# A minibinder against nucleoside 2-deoxyribosyltransferase

The starting design is a 90-residue minibinder that rests its second and third helices against nucleoside 2-deoxyribosyltransferase from the Burkholderia cepacia complex.

Starting binder: SFLDEAVKDQREFMKEMIKVADDDEKFQEVLKEQLEKVLKRGDPQALRLFVRIRSKLEAMTPEERKEFARRVLSMSDEELKKFIKEVLSQ

Target: MVDIGKVLVVYFAGGMKTGWPARVREAVPGVIYIDPSESKLTDEKAYTAYDLAGVEAANVVFGFMEKTNPGGSGLAVEFGWGARAGKTLMLVEEQGYPQQRYFGMVRALAHAHYEGEAGFEKAIEDLRFMRDHGIDVFRARIARSEAV

This is the structural model for those sequences.
């Protein structure tokens, strides 16, 4: 079934010190964005419940691993939850940070993995594609590229 | 209170839903608008409620969606508060 008619809903995962969410919003308008950092919740049970509900509300989890502030444990939980809930998982990863080797499961869960600034630009392009053509069309496209 | 607001919100949502239950594109537009409204509130319970009600509605046929909406709209405030609590406890 082509996913035409569903609005694209994107959950932002990861550390957000570099301002990458604003770059995504500006580059890909016409999308509902769920940004957990906009929540004012301070209680761990409350913000965990809200964040996971946000992942479930989304169709796409857009993860970004900042080399200077990788939000690894939160992002890992969100990716696991998103994978279980059948969400499309995109991971943009800066390179050369000390913790990078610990996130192999996150990379393995990602349906699409992107490295560095060129990768971020490609992720934005792919998000735009999903907005314009549907998530199912994107998923079919990346499945074909993985086949021999 | 959350429940008082949730009762009003669910009635408004179901009023819109009953108008569009037969049209998949308009159904998705109503879901989009409701999600945007819920996100502006920033209330974790409202977001959880939305996700669970959307999941129920998406699993339904158009006829089932109409019946669900009619059922919700026929509930008293107390019945609807009880229903909302039940949904959130799932």
């Amino acid at each position: 079934m082509v996913d035409i008619g569903k609005v694209l809903v994107v959950y932002f995962a990861g550390g957000m010190k570099t301002g990458w969410p604003a770059r995504v919003r500006e580059a890909v308008p016409g999308v509902i964005y769920i940004d957990p950092s906009e929540s004012k919740l301070t209680d761990e049970k409350a913000y965990t419940a809200y964040d996971l509900a946000g992942v479930e509300a989304a169709n796409v989890v857009f993860g970004f691993m900042e080399k200077t502030n990788p939000g690894g444990s939160g992002l890992a939980v969100e990716f696991g939850w998103g994978a279980r809930a059948g969400k499309t998982l995109m991971l943009v990863e800066e390179q050369g940070y000390p913790q990078q080797r610990y996130f192999g499961m996150v990379r393995a869960l990602a349906h699409a993995h992107y490295e560095g600034e060129a990768g971020f630009e490609k992720a934005i392009e792919d998000l735009r594609f999903m907005r314009d053509h549907g998530i199912d069309v994107f998923r079919a496209r990346i499945a074909r590229s993985e086949a021999v | 209170s959350f429940l008082d607001e949730a009762v009003k919100d669910q009635r408004e949502f179901m009023k819109e839903m009953i108008k569009v239950a037969d049209d998949d594109e308009k159904f998705q537009e109503v879901l989009k608008e409701q999600l945007e409204k819920v996100l502006k509130r920033g209330d974790p319970q409202a977001l959880r409620l939305f996700v669970r009600i959307r999941s129920k509605l998406e699993a339904m046929t158009p006829e089932e969606r109409k019946e669900f909406a009619r059922r919700v709209l026929s509930m008293s405030d107390e019945e609807l508060k009880k229903f909302i609590k039940e949904v959130l406890s799932q």

On helix 2, binder K32, L35, E36 and L39 cover a hydrophobic patch formed by target V7, V9, I32 and I34. On helix 3, binder P44, L47, V51 and R54 follow a target helix from Y50 to A57.

All structures and effects come from comparing computed models, not from measurement. Each variant is made from and compared with the template, the best design so far.

## Q28L/R54H

Binder Q28 rests against target K6, while binder R54 hydrogen-bonds to the backbone of target E56 and A57. With both replaced, predicted binding drops.

The pose shifts: L28 meets target V2 and V7, and H54 only grazes target I4. Histidine is probably too short to reproduce arginine's hydrogen bonds, although either edit could contribute to the loss.

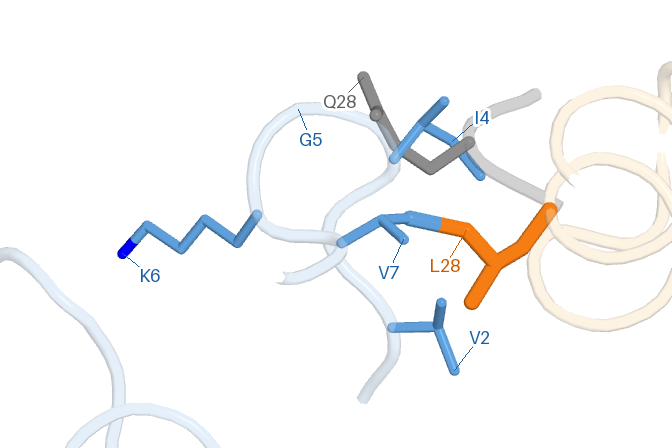
Q28L beside target V2, I4, G5, K6 and V7, with the old side chain gray, the new one orange and target residues blue. Dashes in these pictures mark polar contacts in a single prediction; only those that persist from model to model count as bonds in the text.

## L39Q/V51M

Binder L39 lies against target I34, and binder V51 against target E56 and A57. This variant is predicted to bind far more loosely.

The model cannot place it reliably, so its contacts are unknown. Glutamine brings a polar amide to a hydrophobic contact, and methionine needs more room than valine; either might disrupt the fit.

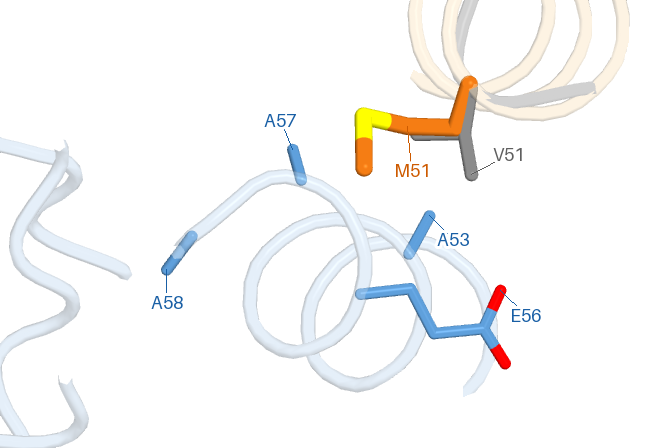
V51M laid onto the template's pose, with target A53, E56, A57 and A58.

## R54I

This edit alone replaces the binder arginine that bonds to the backbone of target E56 and A57, close to the like charge of target K87. Predicted binding goes down sharply.

No dependable pose emerges. Isoleucine's side chain cannot donate hydrogen bonds, which suggests that those bonds are worth more than any relief from charge repulsion.

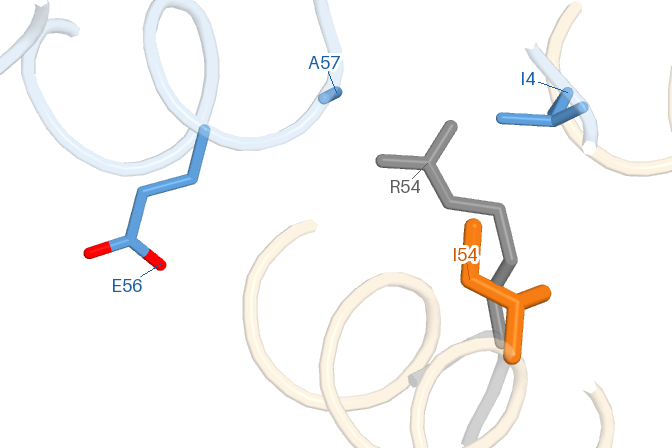
R54I with target I4, E56 and A57.

## R41K

Binder R41, on helix 2, has no lasting contact with the target. With lysine there, binding rises in the model, and this variant becomes the template.

K41 makes no steady contact either, but binder P44 now touches target A49, and binder E58 forms a salt bridge with target K6. The benefit seems indirect, and the contacts do not show how it arises.

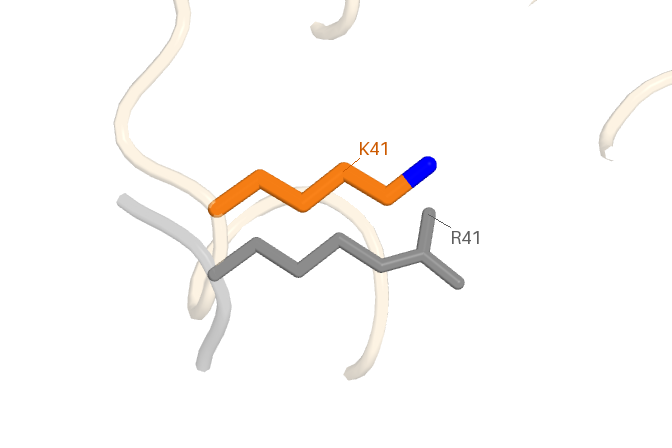
R41K, with no target residue near enough to draw.

## V51H

Binder V51 sits on helix 3 against target E56 and A57. The histidine variant is predicted to bind much more loosely than the template.

H51 keeps both neighbors and adds a hydrogen bond to the backbone of target E56. However, binder E58 loses its salt bridge, and binder R54 is no longer near target K87. The larger ring may displace this stretch of helix.

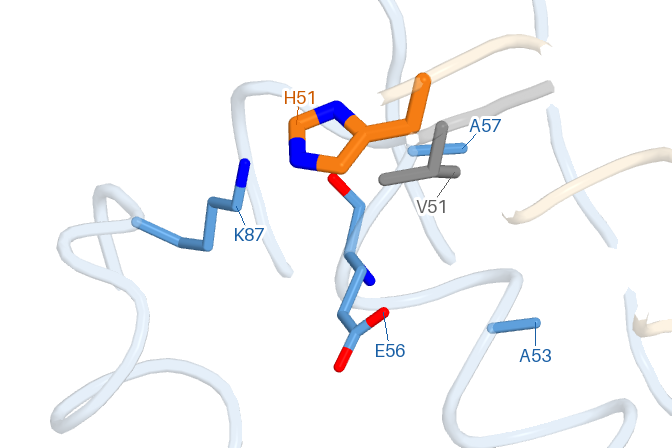
V51H with target A53, E56, A57 and K87.

## E36D/R54L

Binder E36 leans on target I32, and binder R54 holds the backbone of target E56 and A57. With these edits, computed binding goes down steeply.

The binder's placement becomes uncertain. Aspartate has less reach than glutamate, and leucine has no side-chain donors. The result resembles that of R54I, although E36D may add to it.

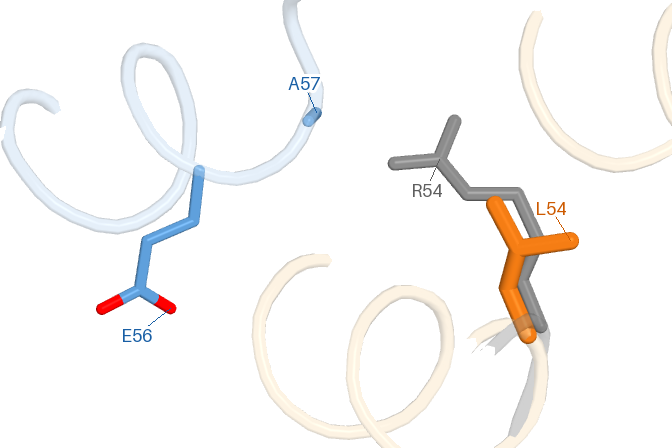
R54L laid onto the template's pose, with target E56 and A57.

## Q28R/R48M

Binder Q28 contacts target K6, while binder R48, on helix 3, just brushes target A53. When both change, modelled binding drops substantially.

R28 hydrogen-bonds to the backbone of target G5 and M48 settles against target A53, but the salt bridge from binder E58 disappears. Extra positive charge near target K6 may be unfavorable, though the pair does not isolate that effect.

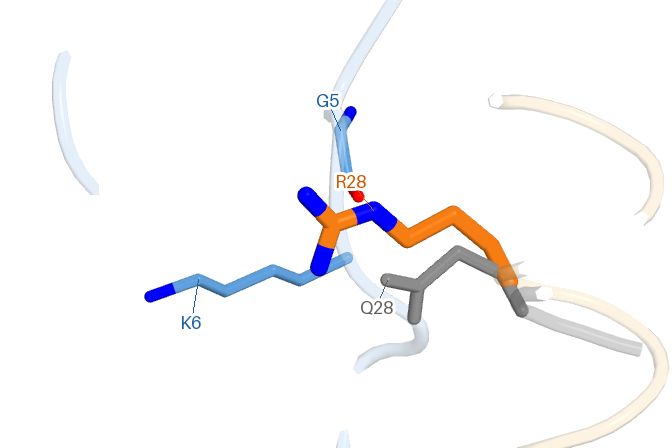
Q28R with target G5 and K6.

## D24W/R48K

Binder D24, on helix 2, has no stable target partner, and binder R48 lightly touches target A53. This variant is predicted to bind more tightly, and both edits join R41K in the template.

W24 hydrogen-bonds to the backbone of target I4 and lies against target K6, while K48 remains marginal. Tryptophan offers a broad ring and a donor suited to an exposed loop, making it a plausible contributor, but neither edit is tested alone.

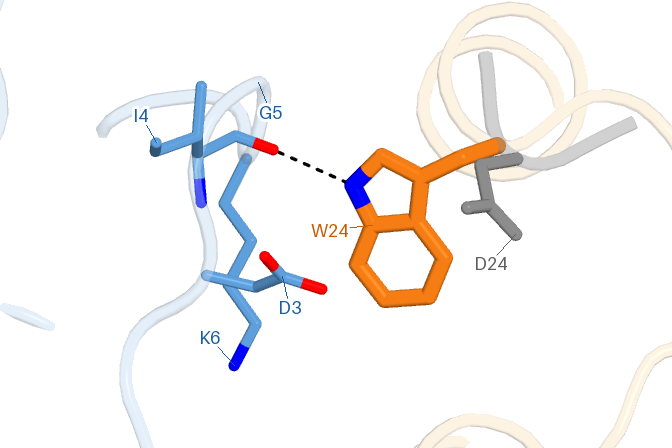
D24W with target D3, I4, G5 and K6.

## G42F/R54Y

Binder G42, in the loop between helices 2 and 3, skims target L41 and Y50; binder R54 bonds to the backbone of target E56 and A57. Predicted binding goes down by a wide margin.

F42 meets target E38 and S39, and Y54 meets target I4. Binder W24 loses its hydrogen bond, and binder Q28 leaves target K6. The new aromatic contacts apparently cannot repay these losses and that of the arginine's bonds.

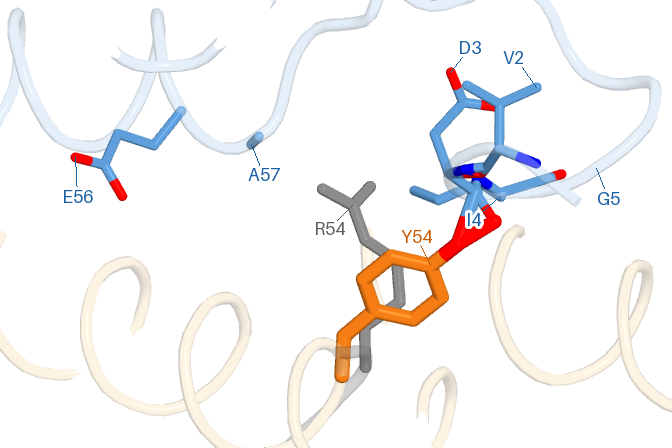
R54Y with target V2, D3, I4, G5, E56 and A57.

## V51I

This edit adds one methylene group where binder V51 meets target E56 and A57. Binding drops sharply in the model.

I51 retains both contacts and also reaches target A53, so the contacts do not explain the loss. One possibility is that the helices sit too close to accept extra bulk.

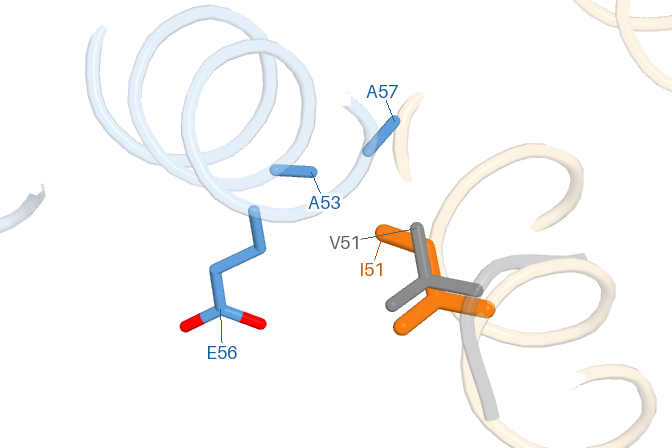
V51I with target A53, E56 and A57.

## K32G

Binder K32 lies across target V7 and I32, and glycine removes its side chain. The variant is predicted to bind more tightly and becomes the template.

G32 makes only slight contact with target I32. Glycine usually destabilizes a helix, but removing a long, charged side chain from a hydrophobic patch may let the surrounding residues fit better.

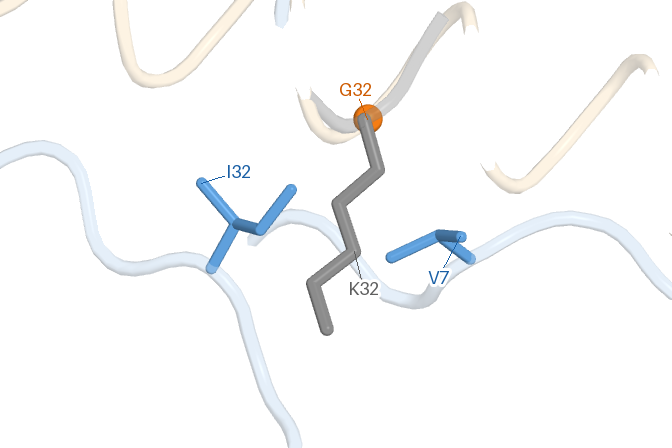
K32G with target V7 and I32.

## E58L

Binder E58, on helix 3, forms the salt bridge with target K6. With leucine in its place, predicted binding goes down.

L58 finds no steady partner. The likely cost is the lost charge pair, which a hydrocarbon side chain cannot supply.

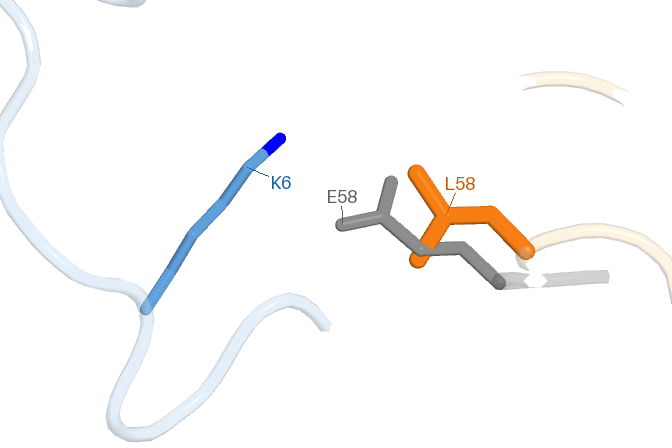
E58L with target K6.

## D43N/R54A

Binder D43, in the loop, grazes target Y50, and binder R54 reaches the backbone of target E56 and A57. With both edited, computed binding drops greatly.

The model settles on no reliable arrangement. Alanine cannot replace the arginine's hydrogen bonds, a likely cause in keeping with the other edits there. The separate effect of D43N is unknown.

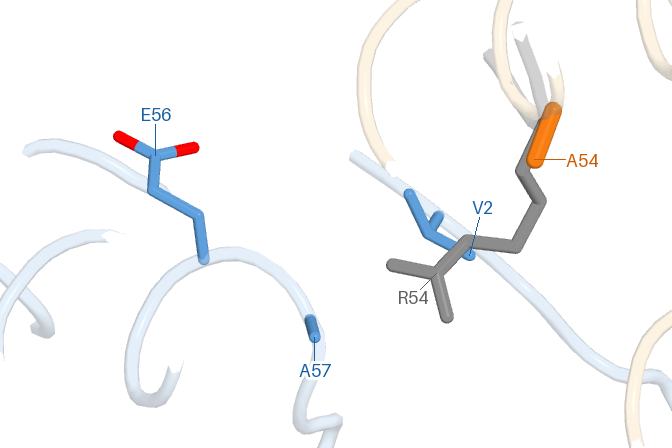
R54A with target V2, E56 and A57.

## W24E/Q28R

Binder W24 bonds to the backbone of target I4 and touches target K6; binder Q28 now rests on target G5 and K6. This variant is predicted to bind more loosely.

E24 has no lasting contact, and R28 puts its positive charge beside target K6. Binder E58 loses its salt bridge, and a backbone hydrogen bond between binder L39 and target Y50 also goes. Both repulsion and the missing ring may contribute.

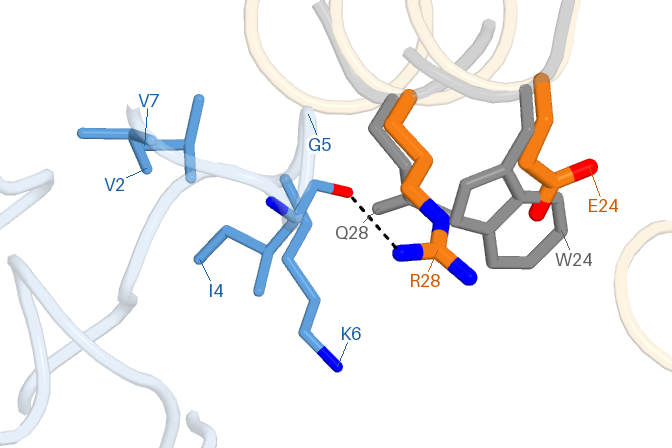
W24E/Q28R with target V2, I4, G5, K6 and V7.

## L47M/V51S

Binder L47 nestles against target Y50 and A53, one turn from where binder V51 meets target E56 and A57. Modelled binding goes down markedly.

M47 extends its contacts to target A57, and S51 hydrogen-bonds to that residue's backbone. Binder W24 and Q28 gain bonds to the target backbone, but Q28 leaves target G5 and binder L39 loses its bond to target Y50. The added hydrogen bonds may be a poor exchange for a close nonpolar fit.

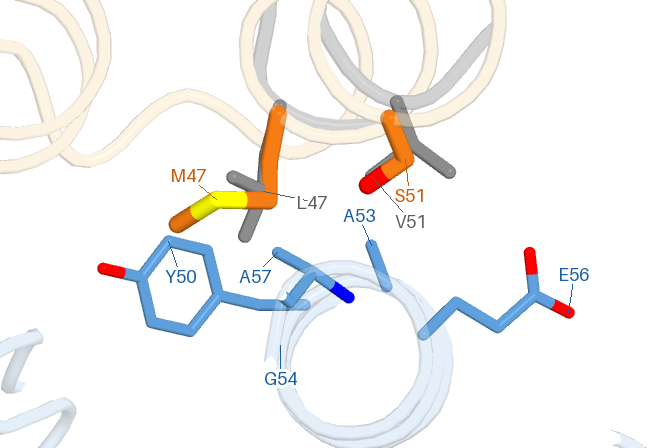
L47M/V51S with target Y50, A53, G54, E56 and A57.

## P44Y/V51H

Binder P44 touches target L41, A49 and Y50, and binder V51 touches target E56 and A57. With these edits, predicted binding drops.

Y44 loses target L41. H51 bonds to the backbone of target E56 while binder R54 stops doing so, suggesting competition. Binder Q28 gains a bond to the backbone of target V7, and binder L39 loses its bond to target Y50. The decline is milder than for V51H alone, but the templates differ, so P44Y cannot be credited.

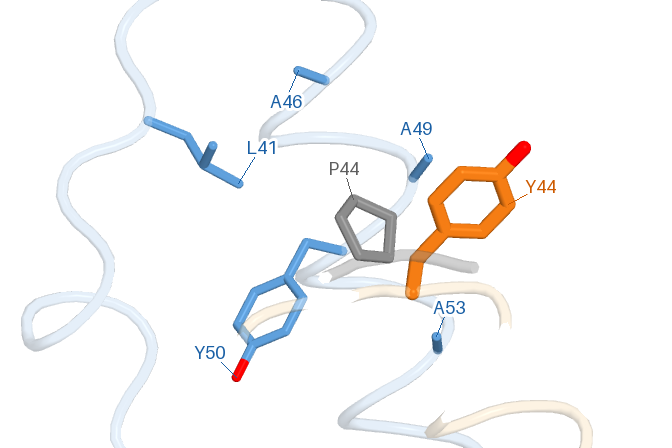
P44Y with target L41, A46, A49, Y50 and A53.

## D24W/K32G/R41K/R48K

The best design of the series carries these four edits. Its interface is modelled with confidence, and its predicted binding is far better than that of the starting design.

Final binder: SFLDEAVKDQREFMKEMIKVADDWEKFQEVLGEQLEKVLKKGDPQALKLFVRIRSKLEAMTPEERKEFARRVLSMSDEELKKFIKEVLSQ

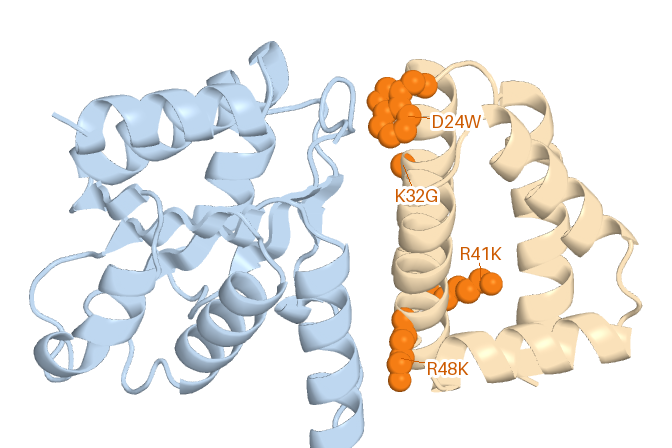
The final complex, with the target pale blue, the binder pale orange and side chains that differ from the start as orange spheres.

## What the target wants from a binder

Along the target helix, the predictions favor arginine at binder position 54, donating hydrogen bonds to the backbone of target E56 and A57, and a compact valine at binder position 51. Every variant that replaces either fares worse. Binder P44 and L47 continue this nonpolar face, while binder L35 and L39 cover the hydrophobic strands, although no variant isolates their roles.

At the target's N-terminal loop, the favored designs have an acidic residue at binder position 58 to pair with target K6, along with tryptophan at 24 and neutral glutamine at 28. Glycine is preferred to lysine at binder position 32, and lysine to arginine at 41, the latter for no evident structural reason.

The predictions argue against added bulk or polarity at binder position 51 and, less directly, against positive charge beside target K6. New contacts do not compensate in any variant that gives up the binder's V51 or R54.